The target is a DUF3227 domain-containing protein from Candidatus Bathyarchaeota archaeon.

Target sequence: MINAVEKGEGWNAFFVEVVDETLKQILKEDGAKVIYEFLENHSCLKLEEISDKPEVFSASLEMLMASAARVIEQMILKKLYSELGLKFEEKKGCGFPDYIKELRKSAVDKE

Starting binder sequence: MYEALAEALEAFLEIIAEIIDDEDDEESEEKLRKLYRRLAEEYQRVGRKLKKKGEPISSEEIFLYKLFVAILKPN

Modelled complex:
């Protein structure tokens, strides 16, 4: 069996899949496409790059939809943590990029 | 105007998130239909204000409006 979960590559595919599924679930397919178009046009951020630039992703969502971005971000985080067998708990002073960096470090450290 | 659309979207998404966390049943689908109706009313209200004022529209407002259209579009 080929180990598809290597550092960086496995994380990126996993992250993008969760984001895509979450956006389509709550915004429908066409709504998700609007988000991707905004990210590329406004922030020059391609979908396959969001796992490397979670701070740009988060800031872009907040620019587009203000406080509504938090709801989407929390749903993404909840699913990411759940898929990794972890429980998502909000921490004071932590934003979306902080949680993503923690998750990526946790995946690396377990190996 | 932009903030009003974003606030309406936030309220909509919060209730969607609650429904998704709960069991997906007929009661949840009825709540979702009520939310779509409320969101459509806010969308129409804001759209009427945009036409009346003739104000310039920012890139963010255009994309947010497109997002509302995508969410409200019948399948």
């Amino acid at each position: 069996m080929i180990n598809a979960v290597e550092k960086g590559e496995g994380w990126n595919a996993f992250f993008v899949e969760v984001v895509d599924e979450t956006l389509k679930q709550i915004l429908k397919e066409d709504g998700a496409k609007v988000i991707y178009e905004f990210l590329e046009n406004h922030s020059c951020l391609k979908l396959e790059e969001i796992s490397d630039k979670p701070e740009v992703f988060s800031a872009s969502l907040e620019m587009l939809m203000a406080s509504a971005a938090r709801v989407i971000e929390q749903m993404i985080l909840k699913k990411l943590y759940s898929e990794l067998g972890l429980k998502f708990e909000e921490k004071k002073g932590c934003g979306f990029p902080d949680y993503i960096k923690e998750l990526r470090k946790s995946a690396v450290d377990k190996e | 105007m932009y903030e009003a659309l974003a606030e309406a979207l936030e309220a909509f998404l919060e209730i969607i998130a609650e429904i998704i966390d709960d069991e997906d049943d007929e009661e949840s689908e009825e709540k979702l239909r009520k939310l779509y109706r409320r969101l459509a009313e806010e969308y129409q209200r804001v759209g009427r204000k945009l036409k009346k004022k003739g104000e310039p529209i920012s890139s963010e407002e255009i994309f947010l409006y497109k997002l509302f259209v995508a969410i409200l579009k019948p399948n």

Every structure and binding effect described here is computed, not measured.

A6, in the binder's first helix, only grazes target M65, A66 and A68. Does A6K make a weaker or stronger partner?

Neither, the prediction suggests, so the starting design remains the reference, the best design so far. The lysine rests against target M65, but binder Y2 loses its hold on target M63 and L64, backbone hydrogen bonds included. The gain and the loss may cancel.

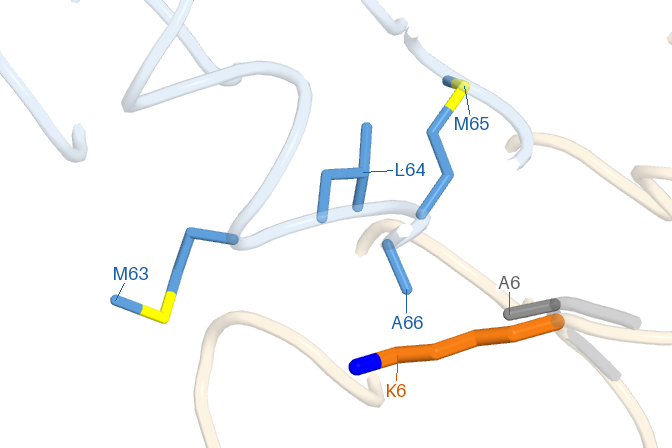
A6K beside target M63, L64, M65 and A66, with the old side chain gray, the new one orange and target residues blue. These views use one predicted model apiece and draw its polar contacts as dashes; a bond that most other predictions lack is treated as absent in the text.

Binder I15, also in the first helix, has no lasting contact with the target. Should I15A bind worse than the reference?

No, it is predicted to bind better, and it becomes the reference. The alanine makes no lasting contact either, while binder L13 gains packing on target I26 and binder D21 loses its salt bridge to target K78. Any benefit seems indirect, perhaps through how the helix settles.

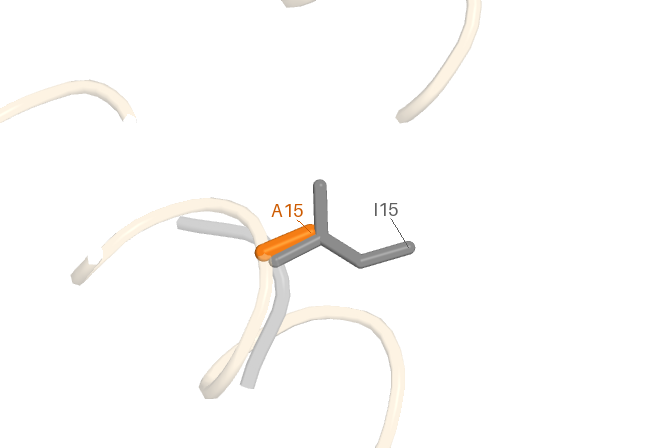
I15A, with no target residue near enough to be drawn.

In the first helix, binder L9 lies against target M65 and A68, and binder E14 against target V71. After L9V+E14T, how well does the design bind?

Less well than before, by prediction. The valine only brushes target A68 and the threonine target V71, although binder D21 recovers its salt bridge. The shorter side chains probably reach the target less easily, and both are beta-branched, which helices tend to disfavor.

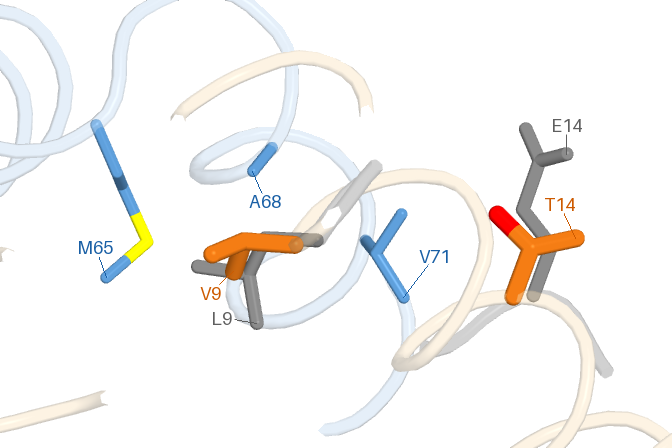
L9V+E14T with target M65, A68 and V71.

Binder A4 sits early in the first helix, without steady target contact. Is the A4D mutant a weaker or stronger partner?

Apparently neither, as modelled. The aspartate also stays off the target, so its charge probably has little to act on.

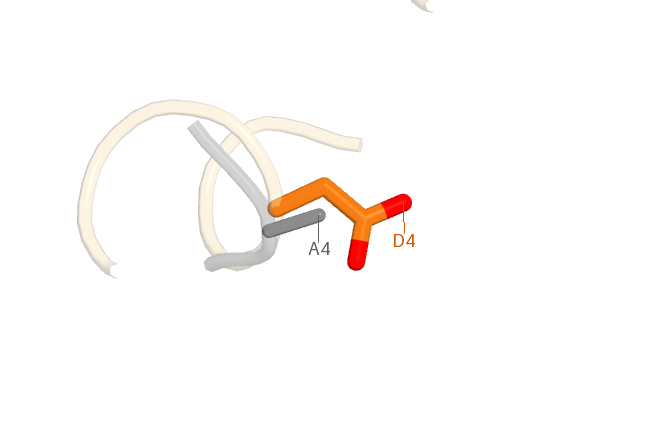
A4D, with no target residue close enough to show.

Binder I20, late in the first helix, leans on target Q25. Should I20K bind worse than the reference?

No, its predicted binding is about the same. The lysine scarcely reaches target Q25 and binder I16 slips off target I26, but binder Y2 gains a hydrogen bond to the backbone of target A66, which may compensate.

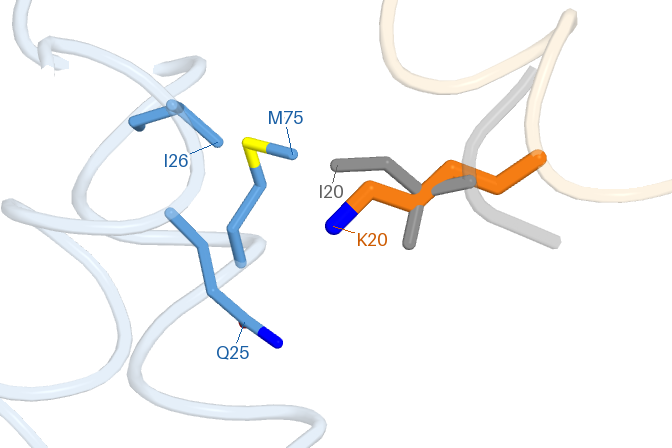
I20K near target Q25, I26 and M75.

Binder E10 hydrogen-bonds to target S67 and packs against it and A68, while binder E14 touches target V71. In the third helix, binder L67 nestles among target L27, G31, V34 and I35. How well does E10H+E14F+L67F bind?

Far less well, according to the prediction. The mutant cannot be placed reliably on the target, so its contacts are unknown. A rigid phenylalanine may fit poorly where the leucine sits, but none of the three replacements can be singled out.

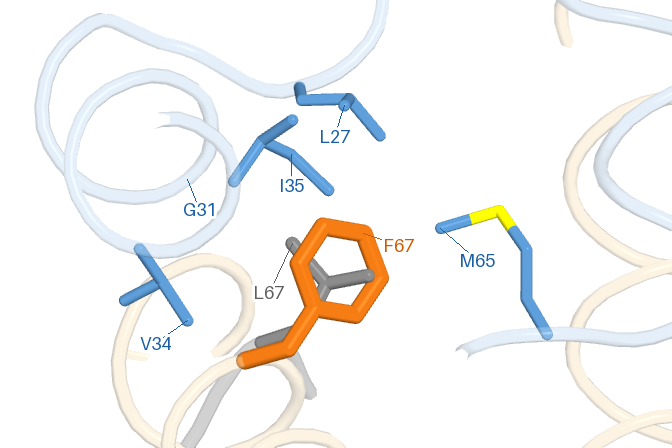
L67F among target L27, G31, V34, I35 and M65.

Binder A6 still only skims target M65, A66 and A68. With I15A now in place, does A6K give a weaker or stronger partner?

Stronger, the prediction says, and this mutant becomes the reference. Again the lysine meets target M65 and binder Y2 lets go of target M63 and L64, but this time binder D21 also regains its salt bridge to target K78. That may account for the difference, and it suggests that a replacement's value depends on the surrounding sequence.

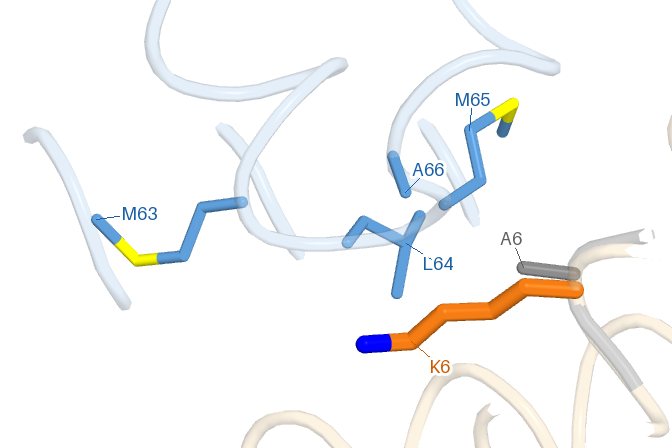
A6K next to target M63, L64, M65 and A66.

Binder K6 rests on target M65, binder D21 pairs with target K78, and binder K49, in the second helix, has no steady target contact. Should K6L+D21N+K49E bind worse than the reference?

No, it is expected to bind better, and all three replacements are carried forward. The leucine keeps the contact with target M65, the asparagine trades the salt bridge for packing on target M75, and the glutamate stays off the interface. Binder L13 and L67 gain contact with target L27, and binder I20 with target M75, while binder L9, I16 and Y36 lose some packing. Leucine plausibly suits a nonpolar methionine better than lysine does, though its share of the gain is not isolated.

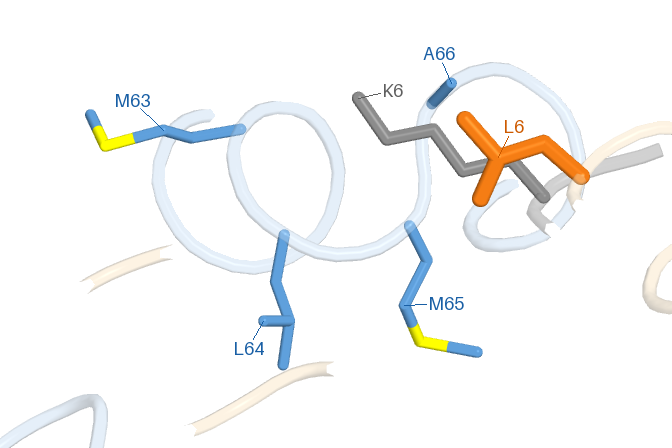
K6L beside target M63, L64, M65 and A66.

In the third helix, binder E60 lightly touches target F38, H42, M63 and L64, and binder F63 lies against target E37, F38 and N41. After E60A+F63A, how well does the design bind?

Probably less well, going by the computation. Both alanines pack only on target F38, and the losses elsewhere include the salt bridge from binder K66 to target E37. Trimming both side chains may leave this stretch of the target poorly covered.

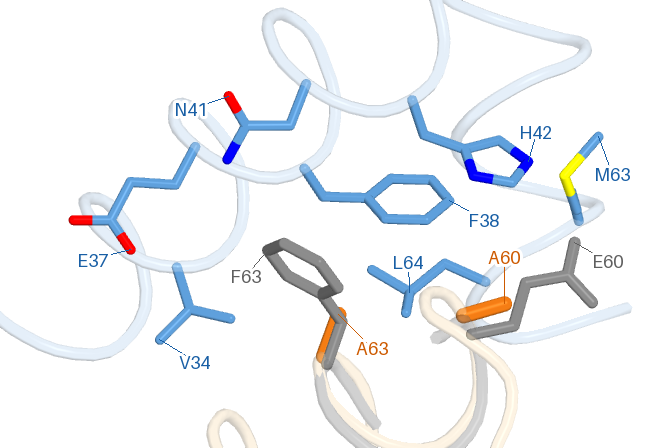
E60A+F63A facing target E37, F38, N41, H42, M63 and L64.

Binder L13 sits among target I26, L27, V71 and I72, and binder E14 rests on target V71. Is L13M+E14G a weaker or stronger partner?

Much weaker, as predicted. The methionine keeps most of the leucine's partners, exchanging target L27 for A68, while the glycine hardly reaches target V71. Glycine may also loosen the first helix, although the methionine could share the responsibility.

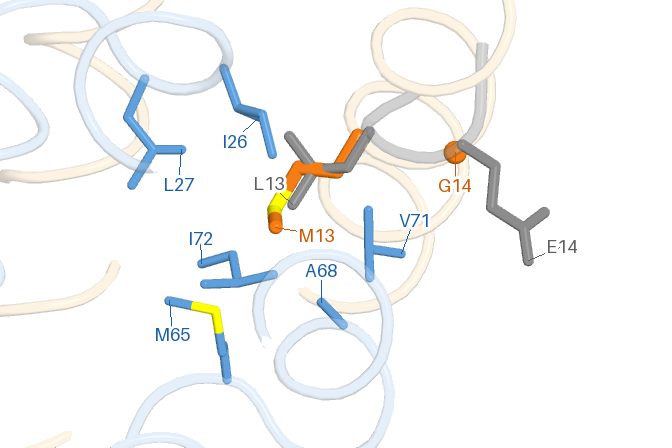
L13M+E14G with target I26, L27, A68, V71 and I72.

Binder E60 grazes target F38, H42, M63 and L64. Further along the third helix, binder K66 touches target V34 and forms a salt bridge with target E37. Should E60L+K66V bind worse than the reference?

Yes, far worse by prediction, and no trustworthy bound arrangement emerges. Valine cannot make the salt bridge, and exchanging two charged side chains for oily ones may disturb the helix, but there are no contacts to confirm either idea.

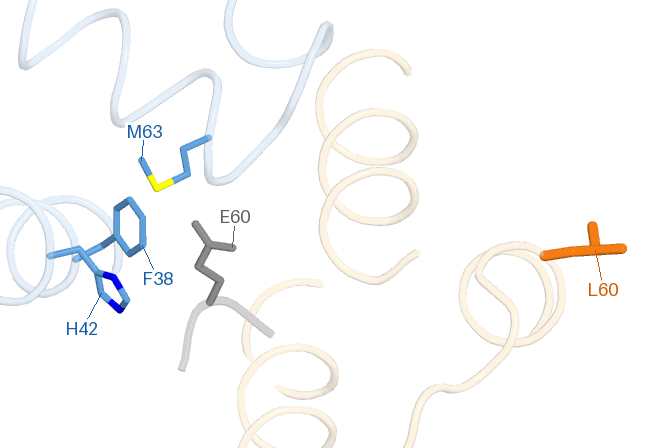
E60L, laid onto the earlier design's pose, near target F38, H42 and M63.

Binder E10 packs against target S67 and A68, hydrogen-bonding to the serine, and binder I16 just brushes target Q25 and I26. How well does E10W+I16L bind?

About as well as before, in the model. The tryptophan keeps the packing without the hydrogen bond, and the leucine settles on target I26. Either that bond is dispensable or the new packing offsets its loss.

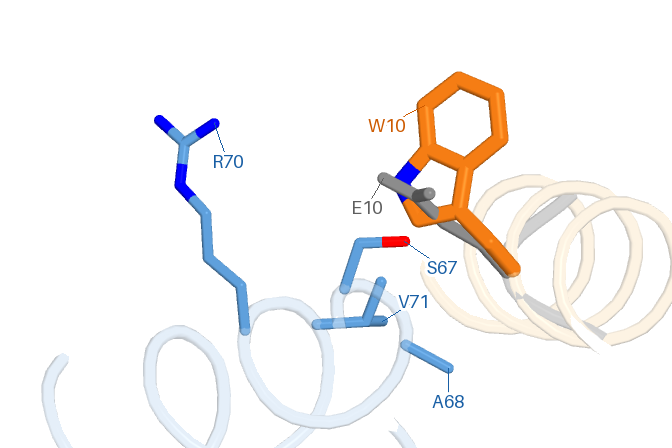
E10W beside target S67, A68, R70 and V71.

Along the third helix, binder S59 has no steady target contact, binder K66 engages target V34 and E37, and binder A70 lies against target D30. Is S59Y+K66Y+A70K a weaker or stronger partner?

Weaker, it appears from the prediction. Binder Y59 reaches target H42, and binder Y66 keeps target V34 but lacks the salt bridge. Binder K70 makes no lasting contact, despite a charge opposite to that of target D30. Contacts along the first helix shift too, with binder L13 leaving target I26 and L27, so the losses may outweigh the added packing.

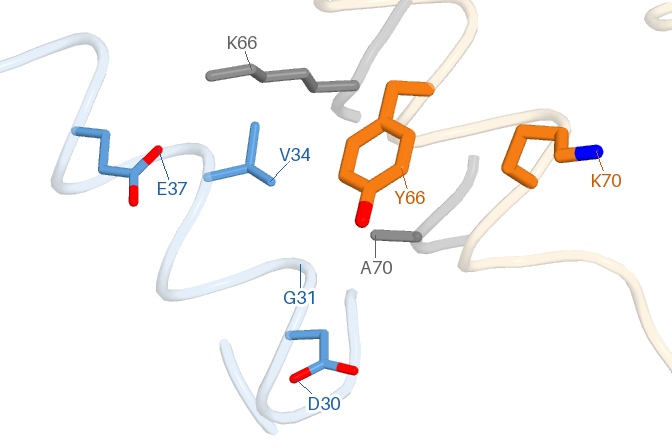
K66Y+A70K with target D30, G31, V34 and E37.

Binder S59 has no steady partner on the target. Should S59Q alone bind worse than the reference?

No, it is computed to bind about the same. The glutamine grazes target N41 and binder E60 gains packing on target H42, changes that seem too small to matter.

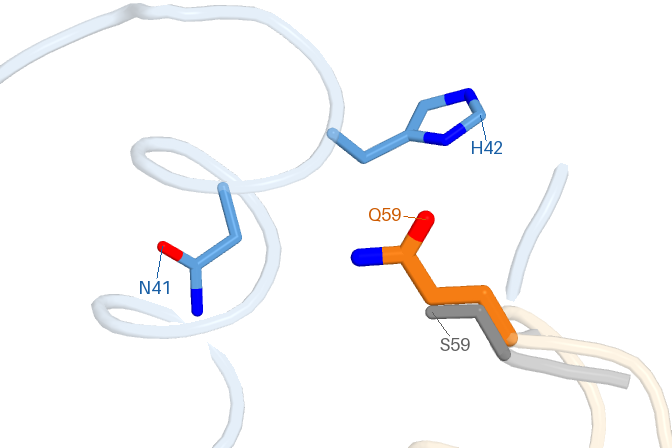
S59Q near target N41 and H42.

In the third helix, binder S59 lacks steady contact, binder L64 meets the target's own L64, and binder L67 fits against target L27, G31, I35 and M65. After S59F+L64E+L67Y, how well does the design bind?

Far less well, the prediction indicates, with no dependable placement on the target. A charge at binder position 64 and a bulky, hydroxyl-bearing ring at 67 could each be unwelcome on this nonpolar surface, though the three replacements are not separated.

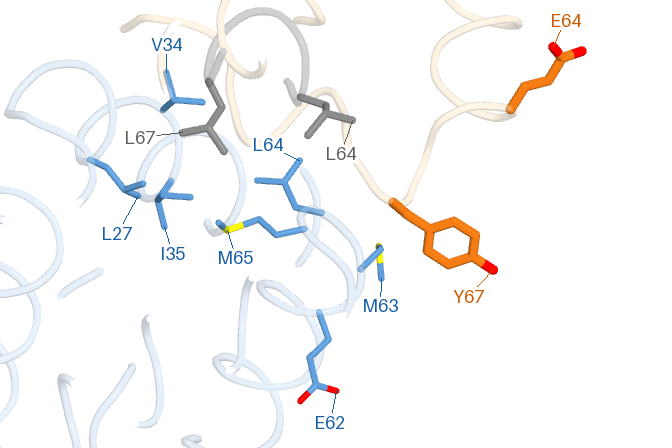
L64E+L67Y, laid onto the earlier design's pose, with target L27, V34, I35, L64 and M65.

Binder I16 skims target Q25 and I26. Binder K73, in the loop after the third helix, makes a backbone hydrogen bond to target K28 and a salt bridge with target D30. Is I16K+K73A a weaker or stronger partner?

Stronger, as modelled, and it becomes the reference. The new lysine packs against target I26 and hydrogen-bonds to its backbone, and binder I20 gains contact with the same residue. The alanine gives up the salt bridge but keeps the backbone bond, which needs no particular side chain. Lysine may suit position 16 by offering both a nonpolar stem and a polar tip, but neither replacement is tested alone.

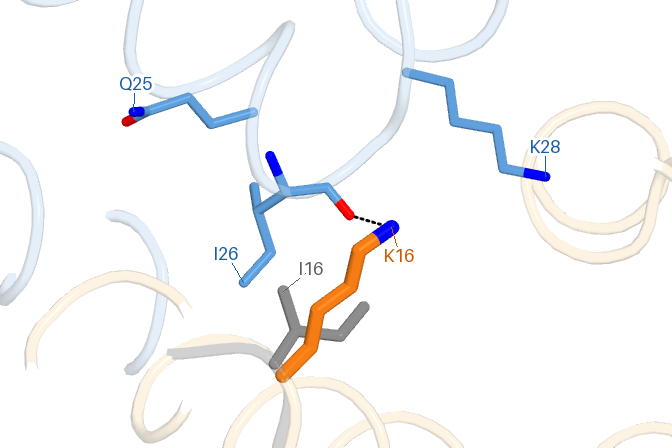
I16K beside target Q25, I26 and K28.

Binder F63 lies across target E37, F38, N41 and H42. Should F63Y bind worse than the reference?

No, about the same is expected. The tyrosine stays on target E37, F38 and H42 and hydrogen-bonds to target N41. That bond may merely replace one with water.

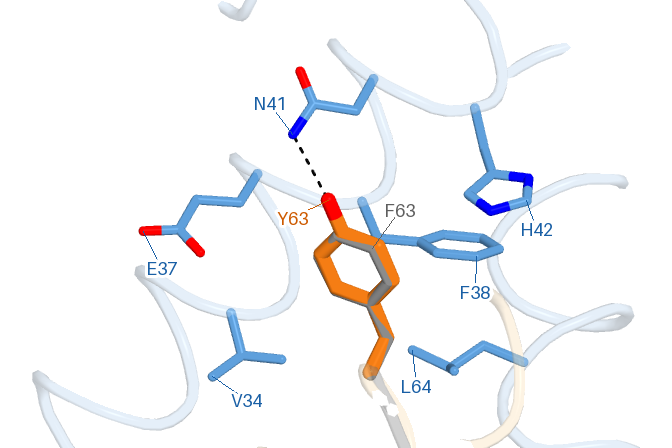
F63Y with target E37, F38, N41 and H42.

The reference still has binder F63 spanning target E37, F38, N41 and H42. After F63S, how well does it bind?

Probably about as well as before, by prediction. The serine touches only target F38, and binder S59 loses a hydrogen bond to target H42. The contacts do not explain why these losses cost so little.

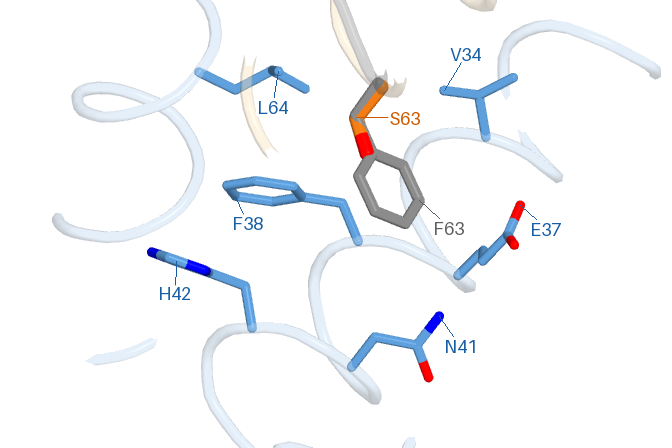
F63S with target E37, F38, N41 and H42.

Which design comes out best overall?

It is the one carrying A6L+I15A+I16K+D21N+K49E+K73A. It is predicted to bind far better than the start, and its interface is modelled with confidence.

Final binder sequence: MYEALLEALEAFLEAKAEIINDEDDEESEEKLRKLYRRLAEEYQRVGRELKKKGEPISSEEIFLYKLFVAILAPN

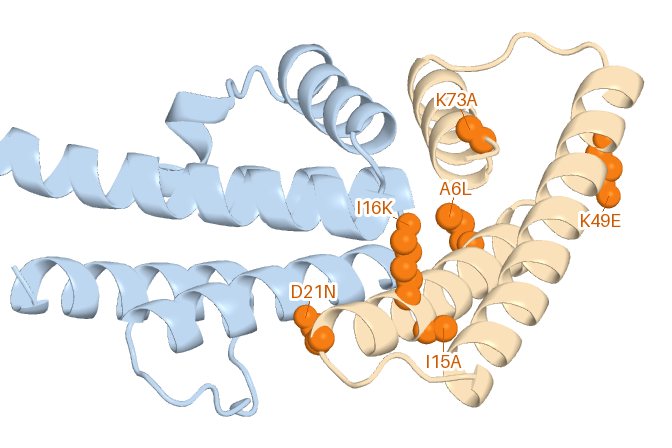
The whole final complex, with the target pale blue, the binder pale orange and the side chains that differ from the start as orange spheres.

What does this target want from a binder?

The predictions favor two helices laying mostly aliphatic side chains on the target's nonpolar surface. In the first helix, binder L6, L9, L13, A17 and I20 together cover target I26, L27, M65, A68, V71 and M75. The favored design also has a long side chain at binder position 14 to reach target V71, alanine at 15, and lysine at 16 to bond with the backbone of target I26.

In the third helix, the predictions favor leucines at binder positions 64 and 67, together meeting target L27, G31, I35, L64 and M65. They also support keeping binder E60, K66 and the small A70, while binder positions 71 and 73 hold target K28 through backbone hydrogen bonds. Binder position 63 accepts tyrosine or serine despite its broad contacts, and the salt bridges at 21 and 73 both disappear in improved mutants.

The things to avoid are inferred from combined replacements, so each is individually uncertain: aromatic rings at binder position 67, a charge at 64, shortened side chains at 9 and 14, and the removal of the charged residues at 60 and 66.